# Shaping an antibody around an acidic loop

Let's begin with a glutamate. It sat in a loop of our target, a DUF2536 domain-containing protein from Bacillales, and the starting antibody Fv surrounded it with positive charges and aromatic rings.

Here was the target: MKEFTVCYTFDHEIITEKMIKELDVNKEDVEQEVVEMMERNKYFIVKNDQGNYIINSYLVRFVRIINERILVK

And here was the starting antibody: VH: EVQLQQSGPGLVKPSQTLSLTCAISGDSISNSRLRWNWIRQSPSRGLEWLGRTLIKGGVLNDYAVSVKSRITINPDTSKNQFSLQLNSVTPEDTAVYYCARVPSGVFPGEPGFGFDVWGQGTMVTVSS VL: QAVVTQPASVSGSPGQSITISCTGTSSDLGGYLIFSWYQQHPGKAPKLIIYEDSKRPSGISYRFSGSKSGNTASLTISGLQAEDEANYYCSSFLNGYSFGGGTKVTVL

Predicted starting complex, target first:
Amino acid sequence: MKEFTVCYTFDHEIITEKMIKELDVNKEDVEQEVVEMMERNKYFIVKNDQGNYIINSYLVRFVRIINERILVK
Amino acid sequence: EVQLQQSGPGLVKPSQTLSLTCAISGDSISNSRLRWNWIRQSPSRGLEWLGRTLIKGGVLNDYAVSVKSRITINPDTSKNQFSLQLNSVTPEDTAVYYCARVPSGVFPGEPGFGFDVWGQGTMVTVSS
Amino acid sequence: QAVVTQPASVSGSPGQSITISCTGTSSDLGGYLIFSWYQQHPGKAPKLIIYEDSKRPSGISYRFSGSKSGNTASLTISGLQAEDEANYYCSSFLNGYSFGGGTKVTVL
């Protein structure tokens, strides 16, 4: 399994979340997931070590996968 | 509606190869977001994951350590199906065999790491 | 892979809540375990009821809830009904799938 760190960028803030996927999943797959989630949902929840965030999809300026690491091979 | 239809013999002699087929309707074996698994269940050993195949740029297989030396799973894109071959069977391989699907979870609402569609099961007895 | 342990049986009365625990045996990698839960009635294939620790597939009653703490997952069935009487299996993913031995739920 591997871990991706997804970074949601706003005008004045960055919010990150971690996603766990199987080894065959690549960054492009995760980017596609995020695009489709945001297209379907005006609001979505990100949970991280800083708290729970209700995010307005229309306020996200861009999304980037900033880290990808293998947890178990 | 996605359905998995299993076929294959229910009786296999010791030392022979167990061979089963799972036919897919409502999905494509070539869909790189879907993983196709074999699982077996016996009263003494419970549920056991045997392995899976997926097509993503090529065929990617992963097998359980307990059977890795004896198992082969092959996709067949022309028939939209995948097979199980388990070599050198013993009575301990007697079980109900299931095929099952796991989505990658890359679409919202898809159950990643979860067997969300199962075949009907095939009882396979290994006996002389 | 890690052995996954669950109780052999749990019972409850109609309308009560019950909880089934599921523990992986890996200590330092236990936080990375991803759990799923399956319901199986006699003679039928297992049915997915919880995936990715706490998520419900479409069509699964809200009476089923899942959680995880460390290497231990919990399935809670609230408002217990006669139809909930079945075997329940947890599964963990780390580097392949491992299933628990199953828990028979009895509705008294």
């Amino acid at each position: 399994m591997k871990e991706f760190t997804v970074c949601y960028t706003f005008d004045h803030e960055i919010i990150t979340e971690k996603m766990i996927k199987e080894l065959d999943v690549n960054k492009e797959d995760v980017e596609q997931e995020v695009v489709e989630m945001m297209e379907r949902n005006k609001y979505f929840i990100v949970k991280n070590d800083q708290g729970n965030y209700i995010i307005n999809s229309y306020l996200v300026r861009f999304v980037r996968i900033i880290n990808e690491r293998i947890l178990v091979k | 509606e996605v359905q998995l239809q299993q076929s294959g013999p229910g009786l296999v002699k010791p030392s022979q190869t167990l061979s089963l087929t799972c036919a897919i309707s409502g999905d494509s074996i070539s869909n790189s977001r879907l993983r196709w698994n074999w699982i077996r269940q016996s009263p003494s050993r419970g549920l056991e994951w045997l392995g899976r195949t997926l097509i993503k740029g090529g065929v990617l297989n992963d097998y359980a350590v307990s059977v890795k030396s004896r198992i082969t799973i092959n996709p067949d894109t022309s028939k939209n199906q995948f097979s199980l071959q388990l070599n050198s069977v013993t009575p301990e391989d007697t079980a109900v065999y299931y095929c099952a699907r796991v989505p990658s979870g890359v679409f919202p609402g898809e159950p990643g790491f979860g067997f969300d569609v199962w075949g009907q099961g095939t009882m396979v007895t290994v006996s002389s | 892979q890690a052995v996954v342990t669950q109780p052999a049986s749990v019972s409850g009365s109609p309308g009560q809540s019950i909880t089934i625990s599921c523990t992986g045996t890996s200590s330092d990698l236990g936080g990375y375990l991803i759990f799923s839960w399956y319901q199986q009635h006699p003679g039928k294939a297992p049915k997915l009821i919880i995936y990715e620790d706490s998520k419900r597939p479409s069509g699964i009653s809200y009476r089923f809830s899942g959680s995880k703490s460390g290497n231990t997952a919990s399935l809670t069935i609230s408002g217990l009904q006669a139809e909930d009487e079945a075997n329940y299996y947890c599964s963990s993913f780390l580097n392949g799938y491992s299933f628990g031995g199953g828990t028979k739920v009895t509705v008294l």

Nothing was measured in an experiment; both the structures and the effects on binding were computational predictions. Antibody residues carry the label VH or VL, and unlabelled ones, like our glutamate E22, belong to the target. Numbering is sequential along each chain. Each variant was made from the best design so far, which I'll call the baseline.

## The target's tail and acidic loop

We began with VL N95H in CDR-L3. The asparagine lay against V72 and hydrogen-bonded to the backbone of K73, at the target's tail. With this mutation, predicted affinity held about level. Histidine made the same contacts, which probably explained the tie, and the baseline stayed as it was.

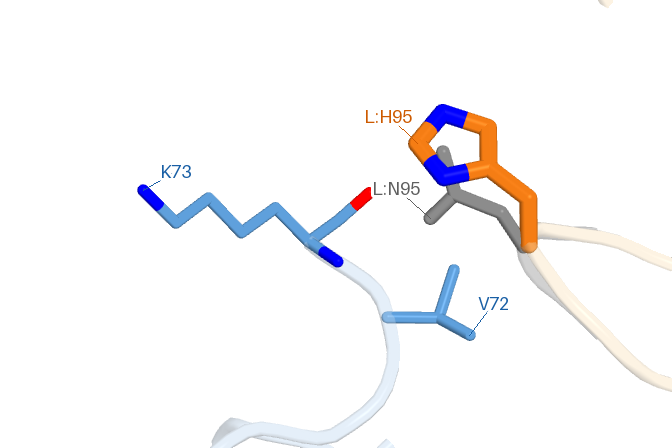
VL N95H beside V72 and K73, with the old side chain in gray, the new one in orange and target residues in blue. Here and below, any dashes link polar atoms that lie close in one sampled model; only those that persist from model to model count as bonds in the text.

Next came VH K56Y with VH L60K in CDR-H2. The original lysine formed salt bridges with D24 and D29 and a hydrogen bond to the D24 backbone, while the leucine only grazed D24. When assessed, the variant was predicted to underperform the baseline. It gave no reliable pose, so I can only suggest that a lysine elsewhere could not replace those salt bridges.

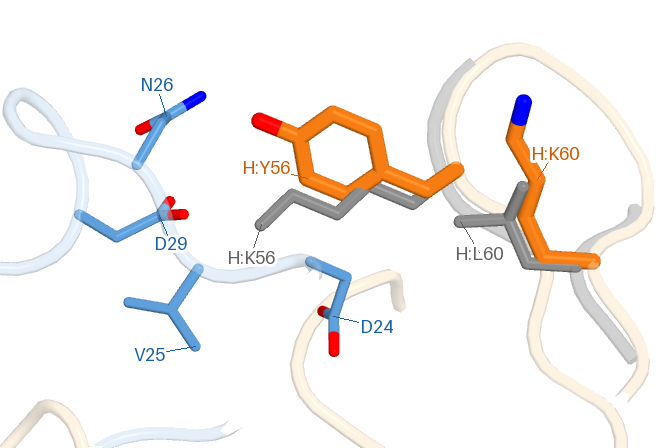
VH K56Y and VH L60K laid onto the baseline's pose, near D24, V25, N26 and D29.

Let's talk about VH L54D, which replaced a CDR-H2 leucine resting against D24. It hurt predicted binding. The new contacts could not be established, but putting one carboxylate beside another plausibly caused repulsion.

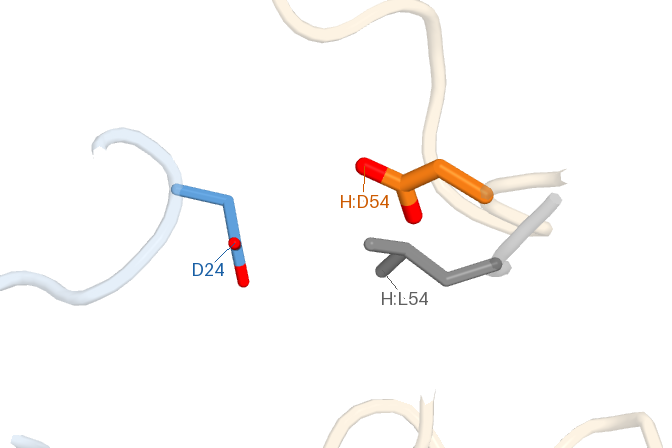
VH L54D laid onto the baseline's pose, beside D24.

VH L54F changed that same leucine, together with VH S104D, at a CDR-H3 serine that brushed K21. What the pair produced was weaker predicted binding. Again the pose was uncertain. The ring may have crowded D24, or the added negative charge may have suited this acidic surface poorly.

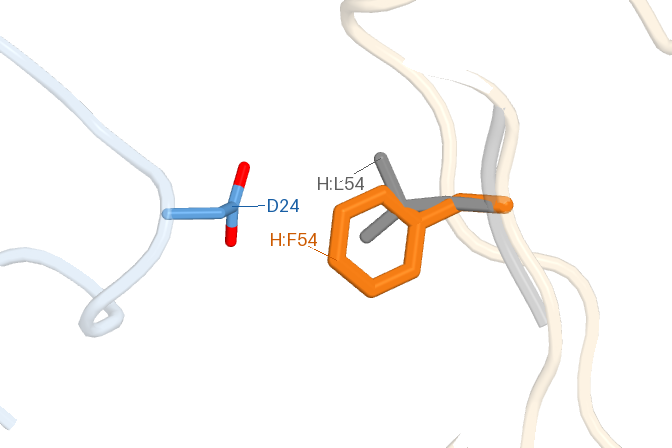
VH L54F laid onto the baseline's pose, beside D24.

## The centre of the site

Another variant combined VH G105W and VL F93V. The CDR-H3 glycine hydrogen-bonded through its backbone to K21, and the CDR-L3 phenylalanine lay against M1 and E22. The pair weakened predicted binding, and no dependable pose emerged. Crowding from the tryptophan or a gap left by the smaller valine could each have been responsible.

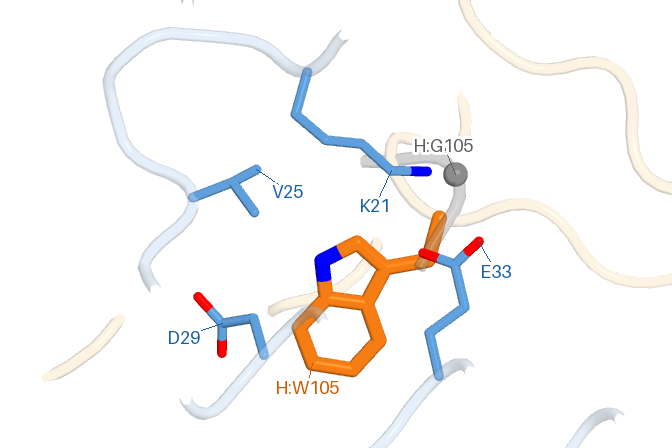
VH G105W with K21, V25, D29 and E33.

VH K56Y then returned alongside VL F93Y, changing the lysine that bridged D24 and D29 and the ring against M1 and E22. In their presence, modelled binding appeared diminished. There was no trustworthy pose to inspect. Both variants carrying VH K56Y had fallen short, which made the lost charge a reasonable suspect, though neither tested it alone.

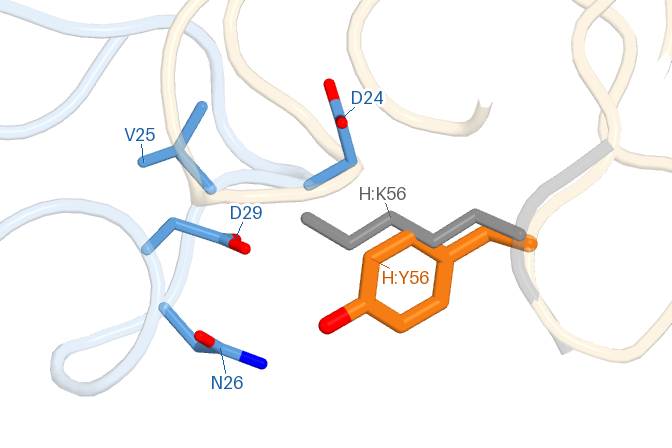
VH K56Y laid onto the baseline's pose, near D24, V25, N26 and D29.

VH F113Y added a hydroxyl to the CDR-H3 ring that covered I20, K21 and E22. As a result, predicted affinity decreased. The complex could not be placed with confidence, but perhaps this closely surrounded ring had no room, or no hydrogen-bonding partner, for a polar tip.

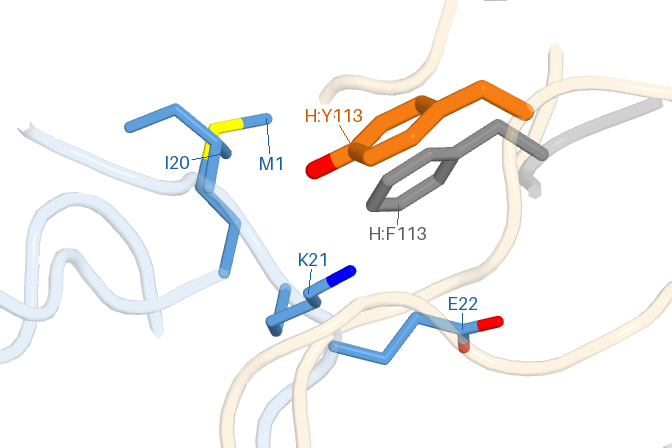
VH F113Y laid onto the baseline's pose, among M1, I20, K21 and E22.

## CDR-L3 and the partners of E22

Still on the starting design, we came to VL L94I with VL Y97N. The leucine touched M1 and V72, and the tyrosine just reached E22. On assessment, this variant was predicted to perform much like the baseline, and it was not kept.

Isoleucine retained V72, while asparagine made no lasting contact. Elsewhere, VH F113 picked up M1, and VH R52 gained a salt bridge to D24 as VH K56 lost its own. Those exchanges may have cancelled out.

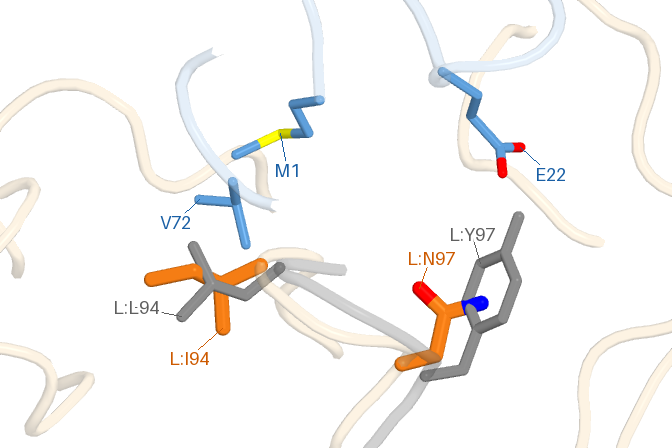
VL L94I and VL Y97N with M1, E22 and V72.

Now let's talk about VH R35K with VL Y97F. The CDR-H1 arginine leaned on E22 and formed salt bridges with E22 and D24; the tyrosine, again, only skimmed E22. The pair helped predicted binding and became the baseline.

Lysine kept the arginine's contacts, phenylalanine had no steady partner on the target, and VH V106 gained contact with V25. A more compact positive group may have let the acidic loop settle better, but this variant could not separate the two mutations.

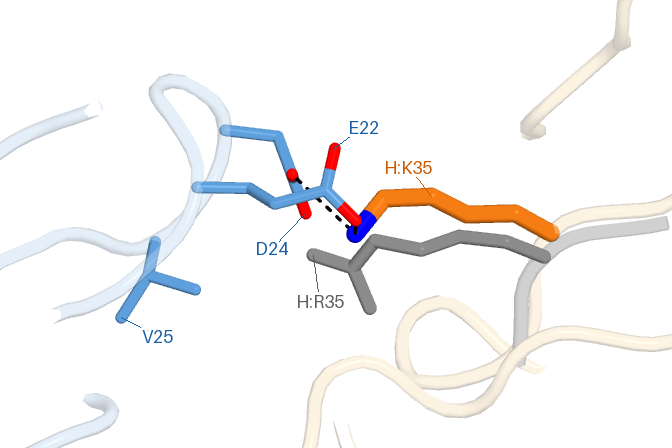
VH R35K with E22, D24 and V25.

On that new baseline, VH R52N and VH L54I replaced a CDR-H2 arginine salt-bridged to E22 and the leucine against D24. What they produced was far weaker predicted binding, with no reliable pose. Short, neutral asparagine could not supply the salt bridge, which was a likely cost, although isoleucine's different branching may also have mattered.

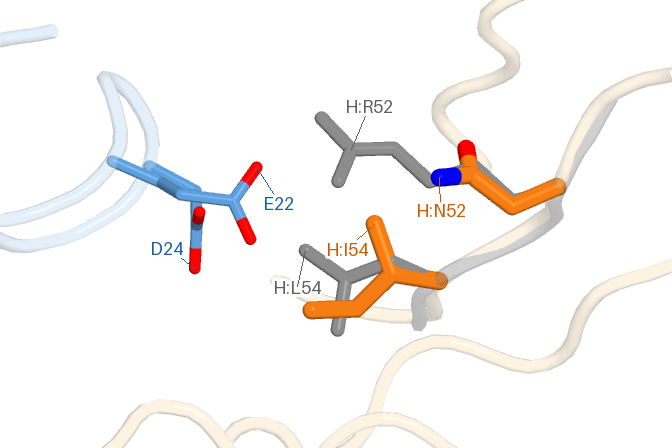
VH L54I and VH R52N laid onto the baseline's pose, near E22 and D24.

VL L94S put a small polar residue in place of the leucine, which by then rested only on V72. This mutation improved predicted binding and was carried forward.

Serine scarcely touched M1 and V72, but VL Y32 in CDR-L1 gained contact with M1. Removing bulk may have let neighbouring residues fit better, which would agree with the lack of gain in the variant carrying the equally large isoleucine.

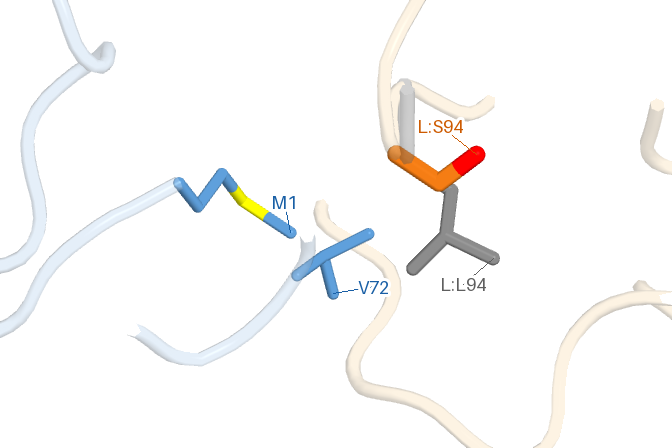
VL L94S beside M1 and V72.

## The helix and the neighbouring loop

VH P108V changed a CDR-H3 proline that sat against E36 and M37 on the target's helix. In its presence, predicted binding appeared diminished.

Valine kept M37 but lost E36. A new salt bridge from VH R33 to E36, and contact between VH V106 and E33, apparently did not compensate. Proline restricts the backbone, so it may have been holding the loop in a useful shape.

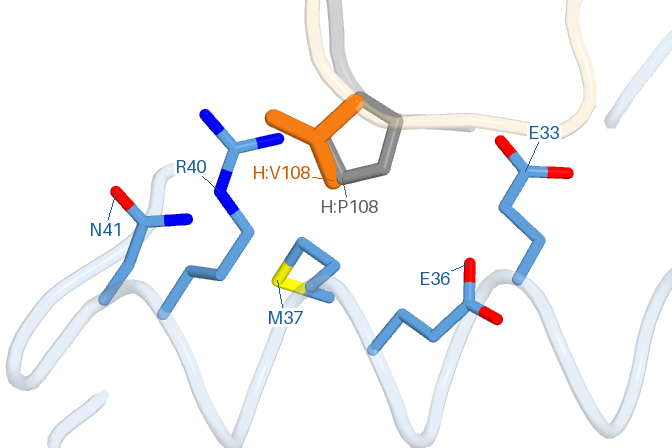
VH P108V with E33, E36, M37, R40 and N41.

VH P108R replaced the same proline, while VL F93H replaced the phenylalanine against M1 and E22. As a result of the pair, computed affinity fell.

Arginine touched M37, hydrogen-bonded to Y8 and formed a salt bridge with E17, and its loop gained contacts with E33 and R40. But histidine retained only M1, VH K35 no longer pressed against E22, and VH V106 lost K21 and V25. I would infer that the new contacts did not repay a looser centre, though either mutation could have been to blame.

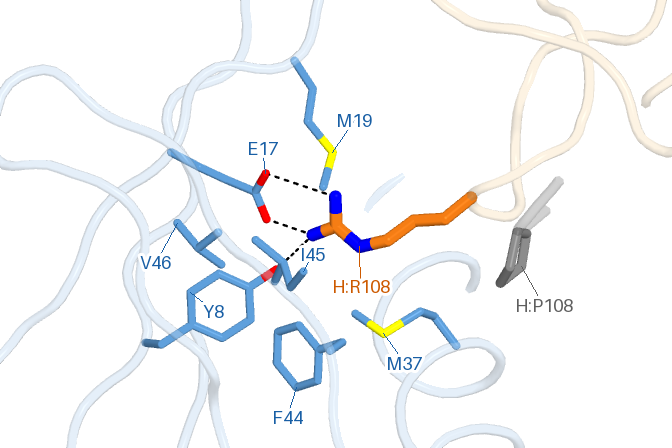
VH P108R with Y8, E17, M19, M37, F44, I45 and V46.

VH K35R restored the original arginine where lysine lay against E22 and paired with the charges of E22 and D24. Assessed alone, it was predicted to underperform the baseline.

The salt bridges survived, but the close packing against E22 went, as did the contact between VH L54 and D24. This variant isolated the preference for lysine: with charge unchanged, shape was the likely difference.

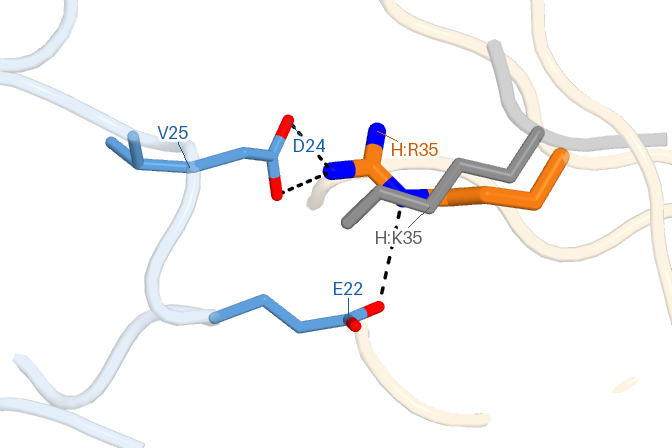
VH K35R with E22, D24 and V25.

Let's turn to VH F107R with VL G31D. The CDR-H3 phenylalanine rested on E36, and the CDR-L1 glycine had no consistent target contact. Together they helped predicted binding, and both entered the baseline.

Arginine formed a salt bridge with E36, despite lying near the positive R40, while aspartate merely brushed V72. VH V106 traded K21 for D29. Giving a glutamate a charged partner was the most obvious explanation, but neither mutation was tried alone.

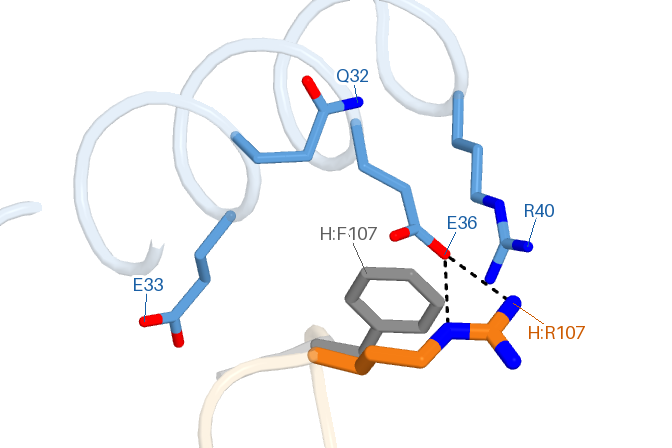
VH F107R with Q32, E33, E36 and R40.

## Backbone contacts at K73 and K21

VL N95R revisited the asparagine at the target's tail, which in this baseline only grazed V72 and K73. What it produced was tighter predicted binding, and it was kept.

Arginine lay along both residues and restored the hydrogen bond to the K73 backbone. Its reach probably recovered contacts that had loosened, whereas histidine, in the starting design, had merely matched contacts already present.

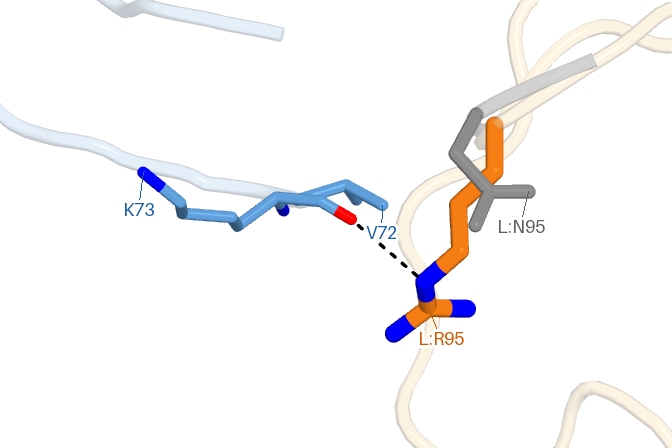
VL N95R beside V72 and K73.

VH G105N added a side chain to the glycine whose backbone bonded to K21. The mutation weakened predicted binding. That hydrogen bond remained, so the contacts did not explain the loss. A need for glycine's small size or backbone freedom would fit both this result and the earlier tryptophan variant.

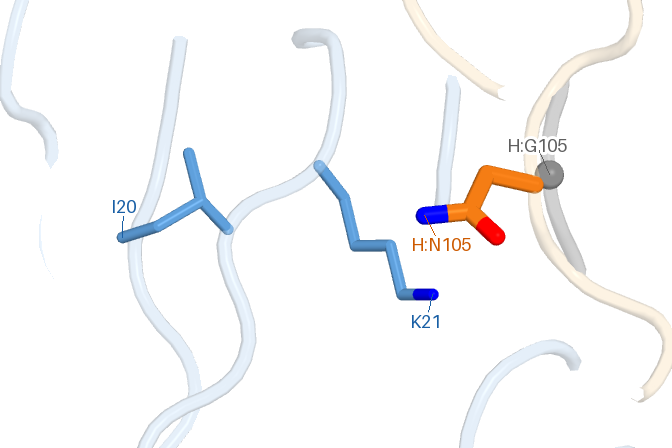
VH G105N beside I20 and K21.

## The whole interface

The best design carried VH R35K and VH F107R, together with VL G31D, VL L94S, VL N95R and VL Y97F. It was predicted to bind far better than the start, and its interface was modelled with confidence.

Here was its sequence: VH: EVQLQQSGPGLVKPSQTLSLTCAISGDSISNSRLKWNWIRQSPSRGLEWLGRTLIKGGVLNDYAVSVKSRITINPDTSKNQFSLQLNSVTPEDTAVYYCARVPSGVRPGEPGFGFDVWGQGTMVTVSS VL: QAVVTQPASVSGSPGQSITISCTGTSSDLGDYLIFSWYQQHPGKAPKLIIYEDSKRPSGISYRFSGSKSGNTASLTISGLQAEDEANYYCSSFSRGFSFGGGTKVTVL

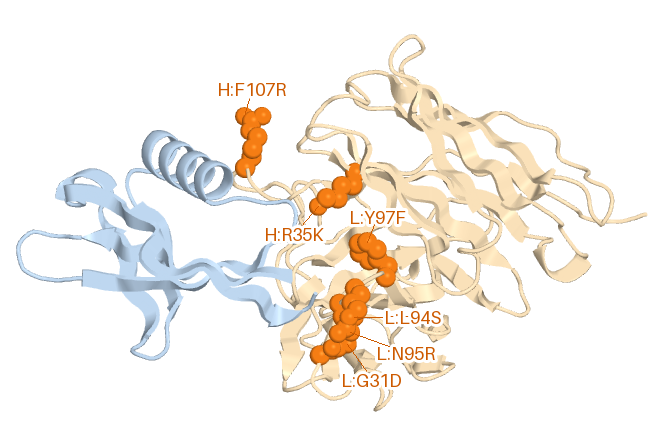
The whole final complex, with the target in pale blue, the antibody in pale orange and side chains that differ from the start as orange spheres.

So what did this target want? The predictions favored positive side chains facing its acidic residues: VH K35 at E22 and D24, VH R52 at E22, VH K56 at D24 and D29, and probably VH R107 at E36. Shape counted too, since lysine beat arginine at VH 35. The case for the other charges rested on contacts and paired mutations.

Around those charges, the favored design kept VH F113 and VL F93 against M1 and E22, VL Y32 and VL I34 beside M1, VH L54 against D24, and VH V106 against V25 and D29. The predictions preferred glycine at VH 105 and proline at VH 108. Near the target's tail, they favored a small serine at VL 94 beside a long arginine at VL 95.

They argued against placing negative charge beside D24, removing the acidic loop's positive partners, adding a hydroxyl to VH F113, or replacing that glycine and proline in CDR-H3, even when a replacement offered new contacts.